Redesigning an antibody interface with a clostridial GTP-binding protein

The starting design was an antibody Fv modelled against the helices, strands and loops of a GTP-binding protein from an unclassified Clostridium.

Target: MESYDIELKDRPAFLAANKMFETFSIDKLRAFSEEEIDKILLSLNQQEYGFIVRAKGIVQLSTKKLVYFDYTPHHYHWEYLETVKITKVTVIGSNLDKKKIVGIFY

Starting design: VH: QVQLQQPGTDLVKPGASVKLSCKASGYTFTRYLLHWVKQRPGQGLEWIGNIVLHSGLMNQNEKFKNKATLTVDKSSSTAYMHLSSLTSEDSAVYYCAISTGYNSYWGQGTTLTVSS VL: DIVMTQSQKFMSTSVGDRVSVTCKASQNIYIGVAWYQQKPGQSPKALIYSASSRASGVPDRFTGSGSGTDFTLTISDVQSEDLTEYFCEQLYGGPYTFGGGTKLEIK

With each chain numbered sequentially, heavy-chain Leu33, Val52 and Leu57 gathered around target Leu42, while heavy-chain His35 and light-chain Leu91 and Tyr96 met target His74. Light-chain Ile31 and Tyr92 lay against target Phe51. All structures and outcomes came from computed predictions rather than measurements. Each variant was compared with the parent sequence, the best design so far, and only predicted improvements were carried forward.

1. Once heavy-chain Y102F was introduced, the antibody was predicted to bind neither more tightly nor more weakly. Removing the hydroxyl cost a hydrogen bond to target Arg54, but the ring still rested there and also reached target Arg11, suggesting that the bond was dispensable.

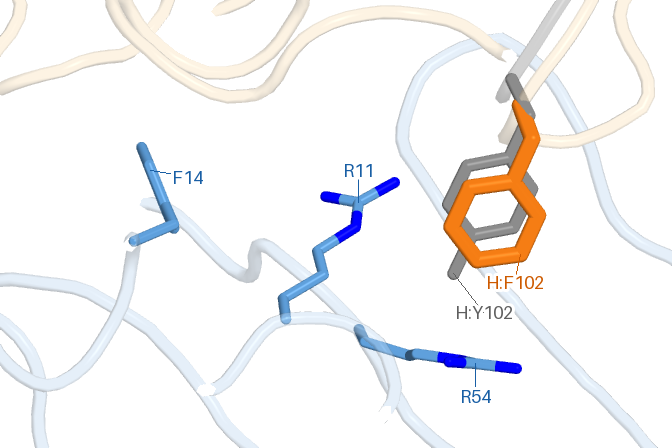
Heavy-chain Y102F, with the old side chain in gray, the new one in orange, and target Arg11, Phe14 and Arg54 in blue. These views use one predicted model apiece and draw its polar contacts as dashes; the text follows the consensus of the predictions, so the two can differ.

2. Engineered into the parent sequence, heavy-chain L57V/S99I preserved predicted binding. The shorter Val57 still covered target Asp38, Lys39 and Leu42. Ile99 stayed against target His74 but lost the backbone hydrogen bond to target His75, perhaps offset by new bonds elsewhere to target Asp38 and Gln47.

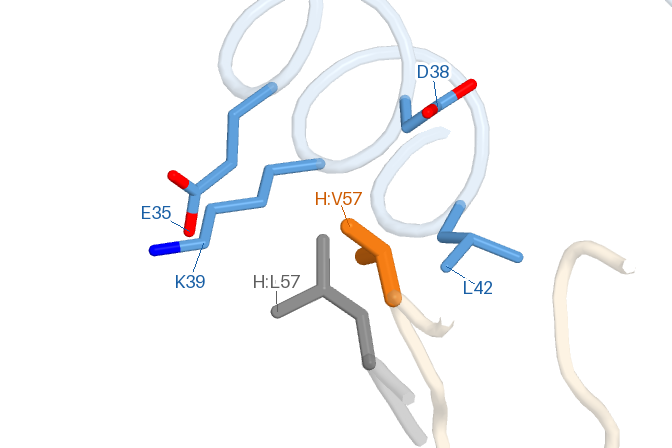
Heavy-chain L57V with target Glu35, Asp38, Lys39 and Leu42.

3. For heavy-chain M58S, the model returned unaltered binding. Neither methionine nor serine made a lasting target contact from this CDR-H2 position, which probably explained the tolerance.

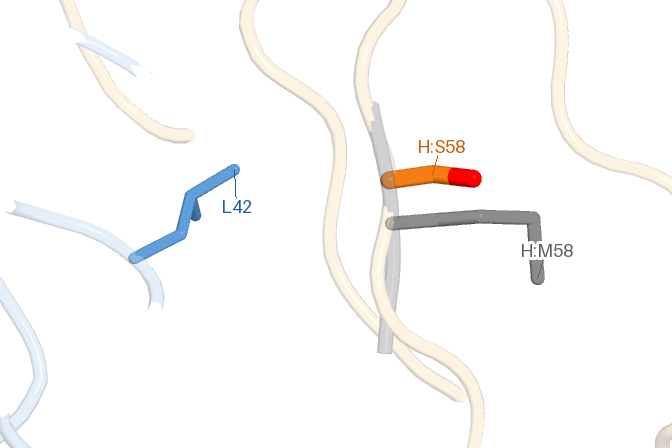
Heavy-chain M58S with target Leu42.

4. With heavy-chain R31E/N50Y in place, the variant was predicted to underperform the parent sequence. Arg31 had formed a salt bridge with target Glu34, and Asn50 had only grazed target Leu42. The variant could not be placed reliably, so charge repulsion and crowding by tyrosine remained conjectures.

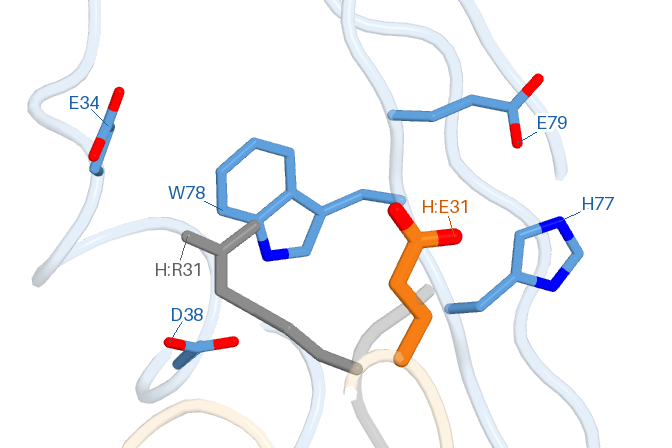
Heavy-chain R31E with target Glu34, Asp38 and Trp78.

5. Once heavy-chain R31I/light-chain G32N was introduced, the antibody became a far weaker predicted binder, with no dependable binding orientation. Isoleucine could not replace arginine's salt bridge to target Glu34, and asparagine added a polar group where glycine had brushed target Phe51. Either change could have been responsible.

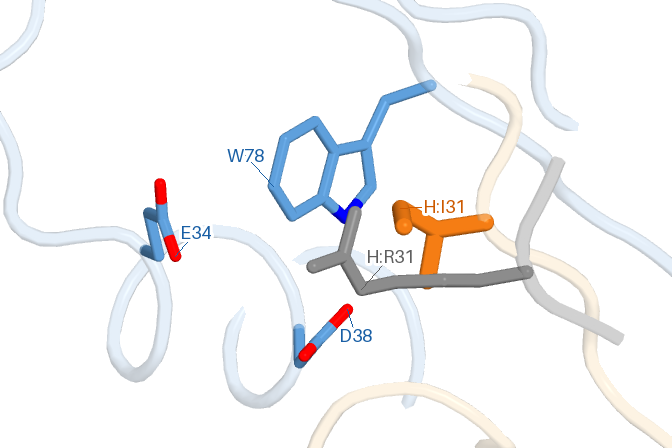
Heavy-chain R31I with target Glu34, Asp38 and Trp78.

6. Built into the parent sequence, heavy-chain Y102G/light-chain Y92S loosened predicted binding. Gly102 gave up the contact with target Arg54, while Ser92 only skimmed target Asn45 and Phe51, in place of a ring lying against target Gln47 and Phe51. Removing two aromatic side chains probably left less surface buried.

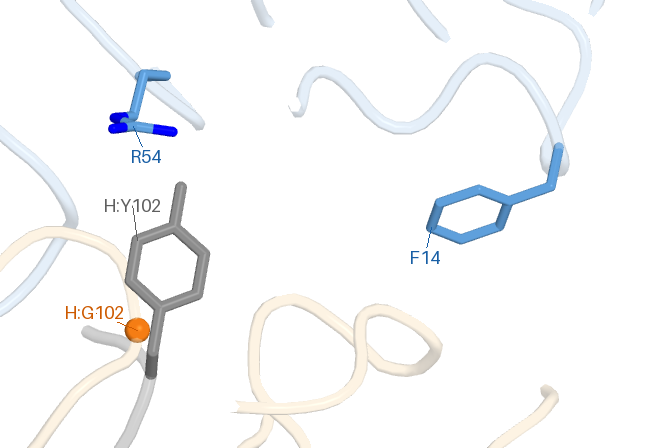
Heavy-chain Y102G with target Phe14 and Arg54.

7. The model indicated essentially unchanged binding for heavy-chain R31Y/S99T. Tyr31 lacked the salt bridge but lay against target Trp78 and Tyr80, its backbone hydrogen-bonded to that of Trp78. Thr99 bonded to target His75. A positive charge at position 31 therefore seemed unnecessary, at least in this pairing.

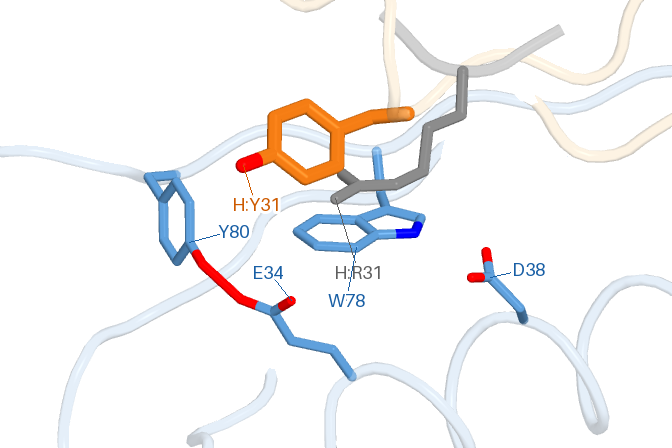
Heavy-chain R31Y with target Glu34, Asp38, Trp78 and Tyr80.

8. Carrying light-chain Y92E, the variant was expected to bind less well than the parent sequence. Tyrosine had covered target Gln47 and Phe51, and the model found no convincing placement for the variant. A carboxylate was probably a poor substitute for a ring beside the nonpolar phenylalanine.

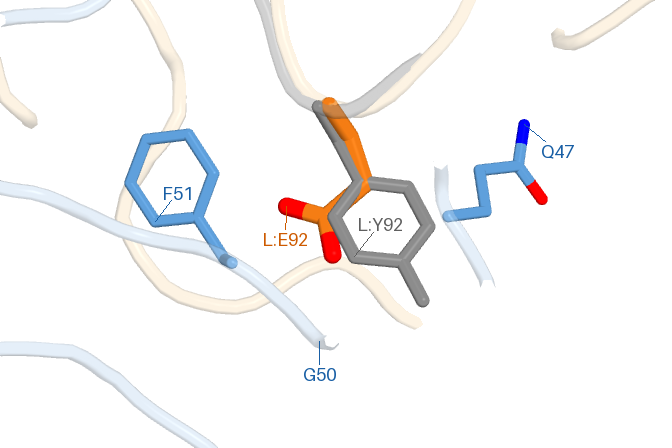
Light-chain Y92E laid onto the parent's pose, with target Gln47, Gly50 and Phe51.

9. After light-chain G93L was introduced, predicted binding was neither tighter nor weaker. Leucine settled against target Gln47, which glycine had scarcely reached, but light-chain Tyr30 lost its hold on target Asn95. Gains and losses may have cancelled.

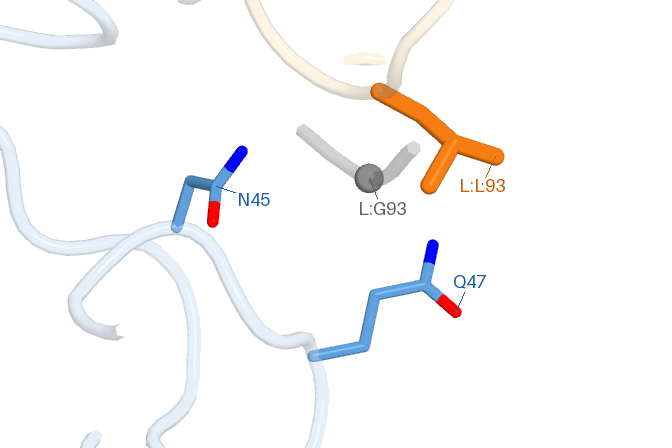
Light-chain G93L with target Asn45 and Gln47.

10. Engineered into the parent sequence, light-chain A55Y/G94P tightened predicted binding, and both changes were kept. Neither position had made steady contact before, and Tyr55 and Pro94 only brushed target His75 and Asn45, respectively. Elsewhere, heavy-chain Thr30 and His35 gained hydrogen bonds to target Glu79 and His75, although light-chain Ile31 left target Phe51. Proline may have stiffened CDR-L3, but neither change was tested alone.

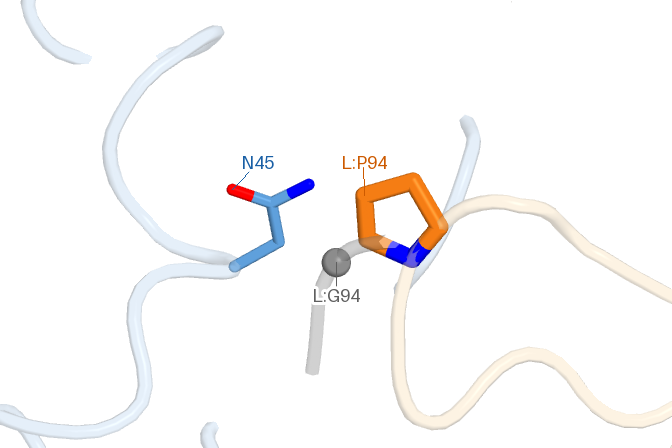
Light-chain G94P with target Asn45.

11. For heavy-chain T100I, the model returned impaired binding. Thr100 had rested on target His77 in the new parent sequence, whereas isoleucine found no stable partner. Hydrogen bonds from heavy-chain His35 and Tyr102 to target His75 and Lys56 also disappeared, suggesting that the larger, nonpolar residue had shifted CDR-H3.

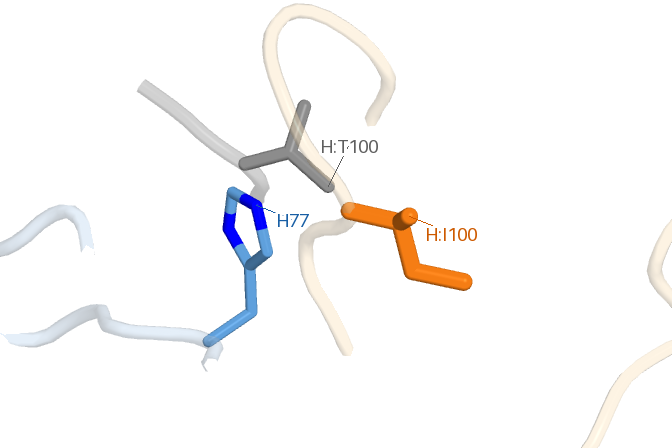
Heavy-chain T100I with target His77.

12. With heavy-chain R31S/S55A in place, predicted binding fell below that of the parent sequence. Ser31 kept the backbone bond to target Trp78 that arginine now made and added a hydrogen bond to target Asp38, against which Ala55 also settled. However, heavy-chain Thr30 and His54 lost their bonds to target Glu79 and Asp38, possibly outweighing those gains.

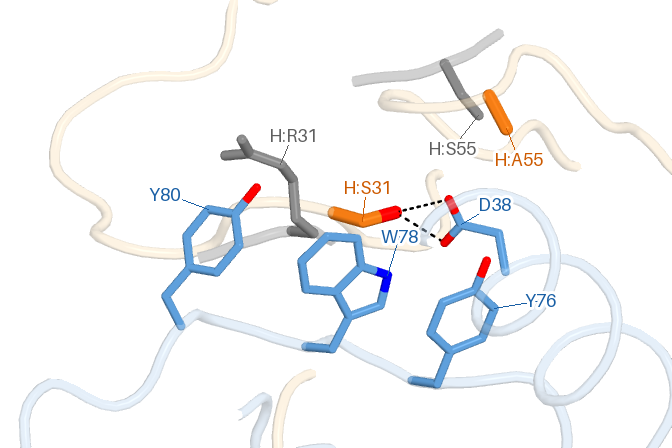
Heavy-chain R31S/S55A with target Asp38, Tyr76, Trp78 and Tyr80.

13. Once heavy-chain T30R/N59F was introduced, the antibody became a weaker predicted binder. Arg30 replaced a hydrogen bond to target Glu79 with a salt bridge, while Phe59 lost asparagine's faint contact with target Leu42. Heavy-chain contacts with target Lys56, His75 and His77 were lost elsewhere, and the new charge pair apparently could not compensate.

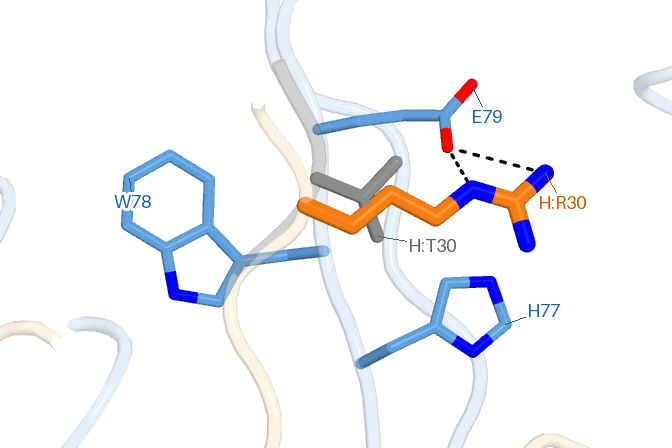
Heavy-chain T30R with target His77, Trp78 and Glu79.

14. Added to the parent sequence, heavy-chain L33F/light-chain Y30N greatly loosened predicted binding. Phe33 retained target Leu42 and Tyr76 and also reached His74 and His75, but heavy-chain hydrogen bonds to target Asp38, His75 and Glu79 vanished. Asn30 bonded to target Ser94 instead of Asn95. The bulkier Phe33 may have crowded the interface, though losing the tyrosine could equally have mattered.

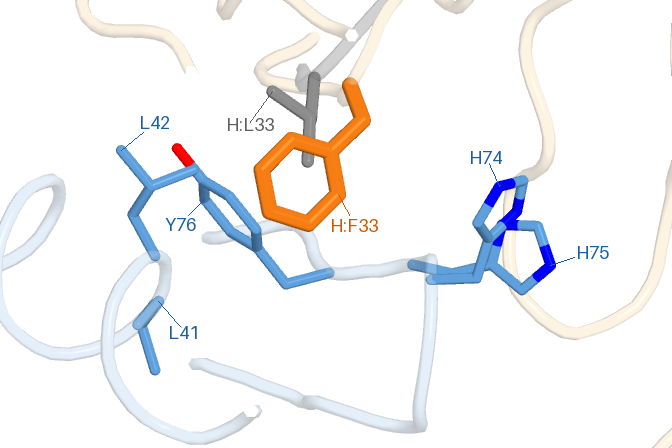
Heavy-chain L33F with target Leu42, His74, His75 and Tyr76.

15. The model indicated improved binding for light-chain G32A, which was carried forward. Alanine sat against target Phe51, where glycine had made only glancing contact, and light-chain Ile31 returned to the same ring. The added methyl group probably filled a small hydrophobic gap.

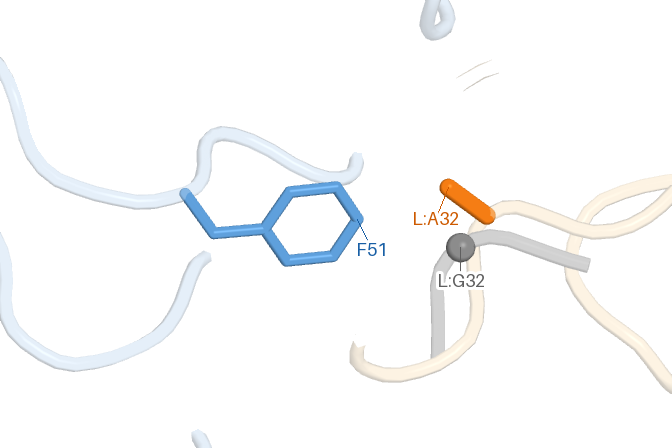
Light-chain G32A with target Phe51.

16. With heavy-chain R31E/light-chain G93S in place, the variant was predicted to underperform the parent sequence. Glu31 preserved the contacts with target Trp78 but brought negative charge close to target Asp38. Ser93, like glycine, made no lasting contact, leaving repulsion the likelier, though unisolated, cause.

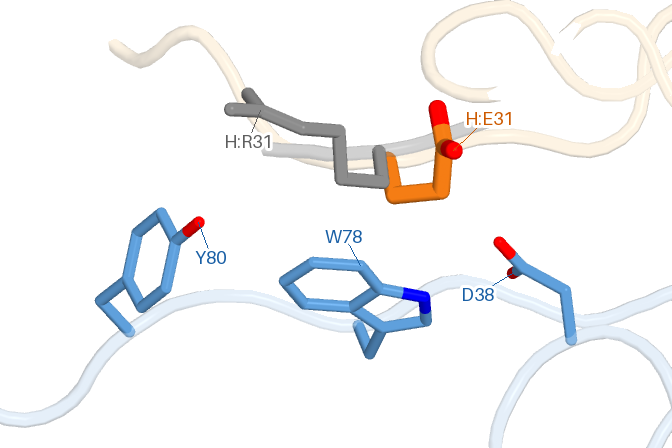
Heavy-chain R31E with target Asp38, Trp78 and Tyr80.

17. Once heavy-chain V52A/M58K was introduced, the antibody became a tighter predicted binder, and both changes were kept. Ala52 touched target Asp38 as valine had, and position 58 still had no steady partner. Heavy-chain Ser55 gained a hydrogen bond to target Asp38, while heavy-chain Trp47 lost one to target His74. Alanine may have let CDR-H2 settle closer, or lysine may have complemented the acidic helix from a distance.

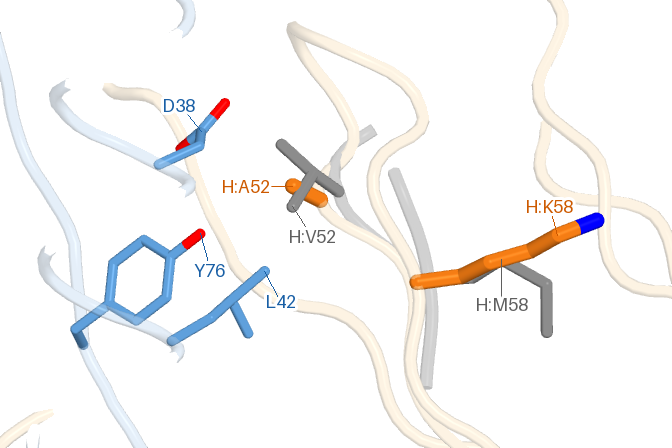
Heavy-chain V52A/M58K with target Asp38, Leu42 and Tyr76.

The best design combined heavy-chain V52A/M58K with light-chain G32A/A55Y/G94P. It was predicted to bind far better than the starting design, through a confidently modelled interface.

Final design: VH: QVQLQQPGTDLVKPGASVKLSCKASGYTFTRYLLHWVKQRPGQGLEWIGNIALHSGLKNQNEKFKNKATLTVDKSSSTAYMHLSSLTSEDSAVYYCAISTGYNSYWGQGTTLTVSS VL: DIVMTQSQKFMSTSVGDRVSVTCKASQNIYIAVAWYQQKPGQSPKALIYSASSRYSGVPDRFTGSGSGTDFTLTISDVQSEDLTEYFCEQLYGPPYTFGGGTKLEIK

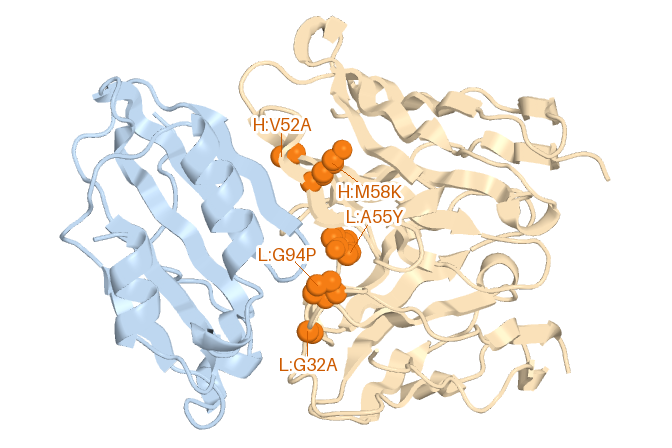
The whole final complex, with the target in pale blue, the antibody in pale orange, and side chains that differ from the start as orange spheres.

The predictions favored nonpolar packing around target Phe51, supplied by light-chain Tyr30, Ile31, a small Ala32 and an aromatic Tyr92. They also favored a design with heavy-chain Leu33 and Leu57 on target Leu42, and with heavy-chain His35 and light-chain Leu91 and Tyr96 around target His74. Modestly sized polar residues suited the remaining surface: heavy-chain Thr30 and Thr100 by target His77, and heavy-chain His54 and Ser55 by target Glu34 and Asp38. Arginine or tyrosine served at heavy-chain position 31, beside target Trp78. Light-chain A55Y/G94P and heavy-chain V52A/M58K were favored as pairs despite little direct contact.

The predictions disfavored glutamate at light-chain position 92 and isoleucine at heavy-chain position 100. On the less certain evidence of paired changes, they also discouraged negative charge at heavy-chain position 31, extra bulk at heavy-chain positions 30 and 33, and replacing interface tyrosines with small residues.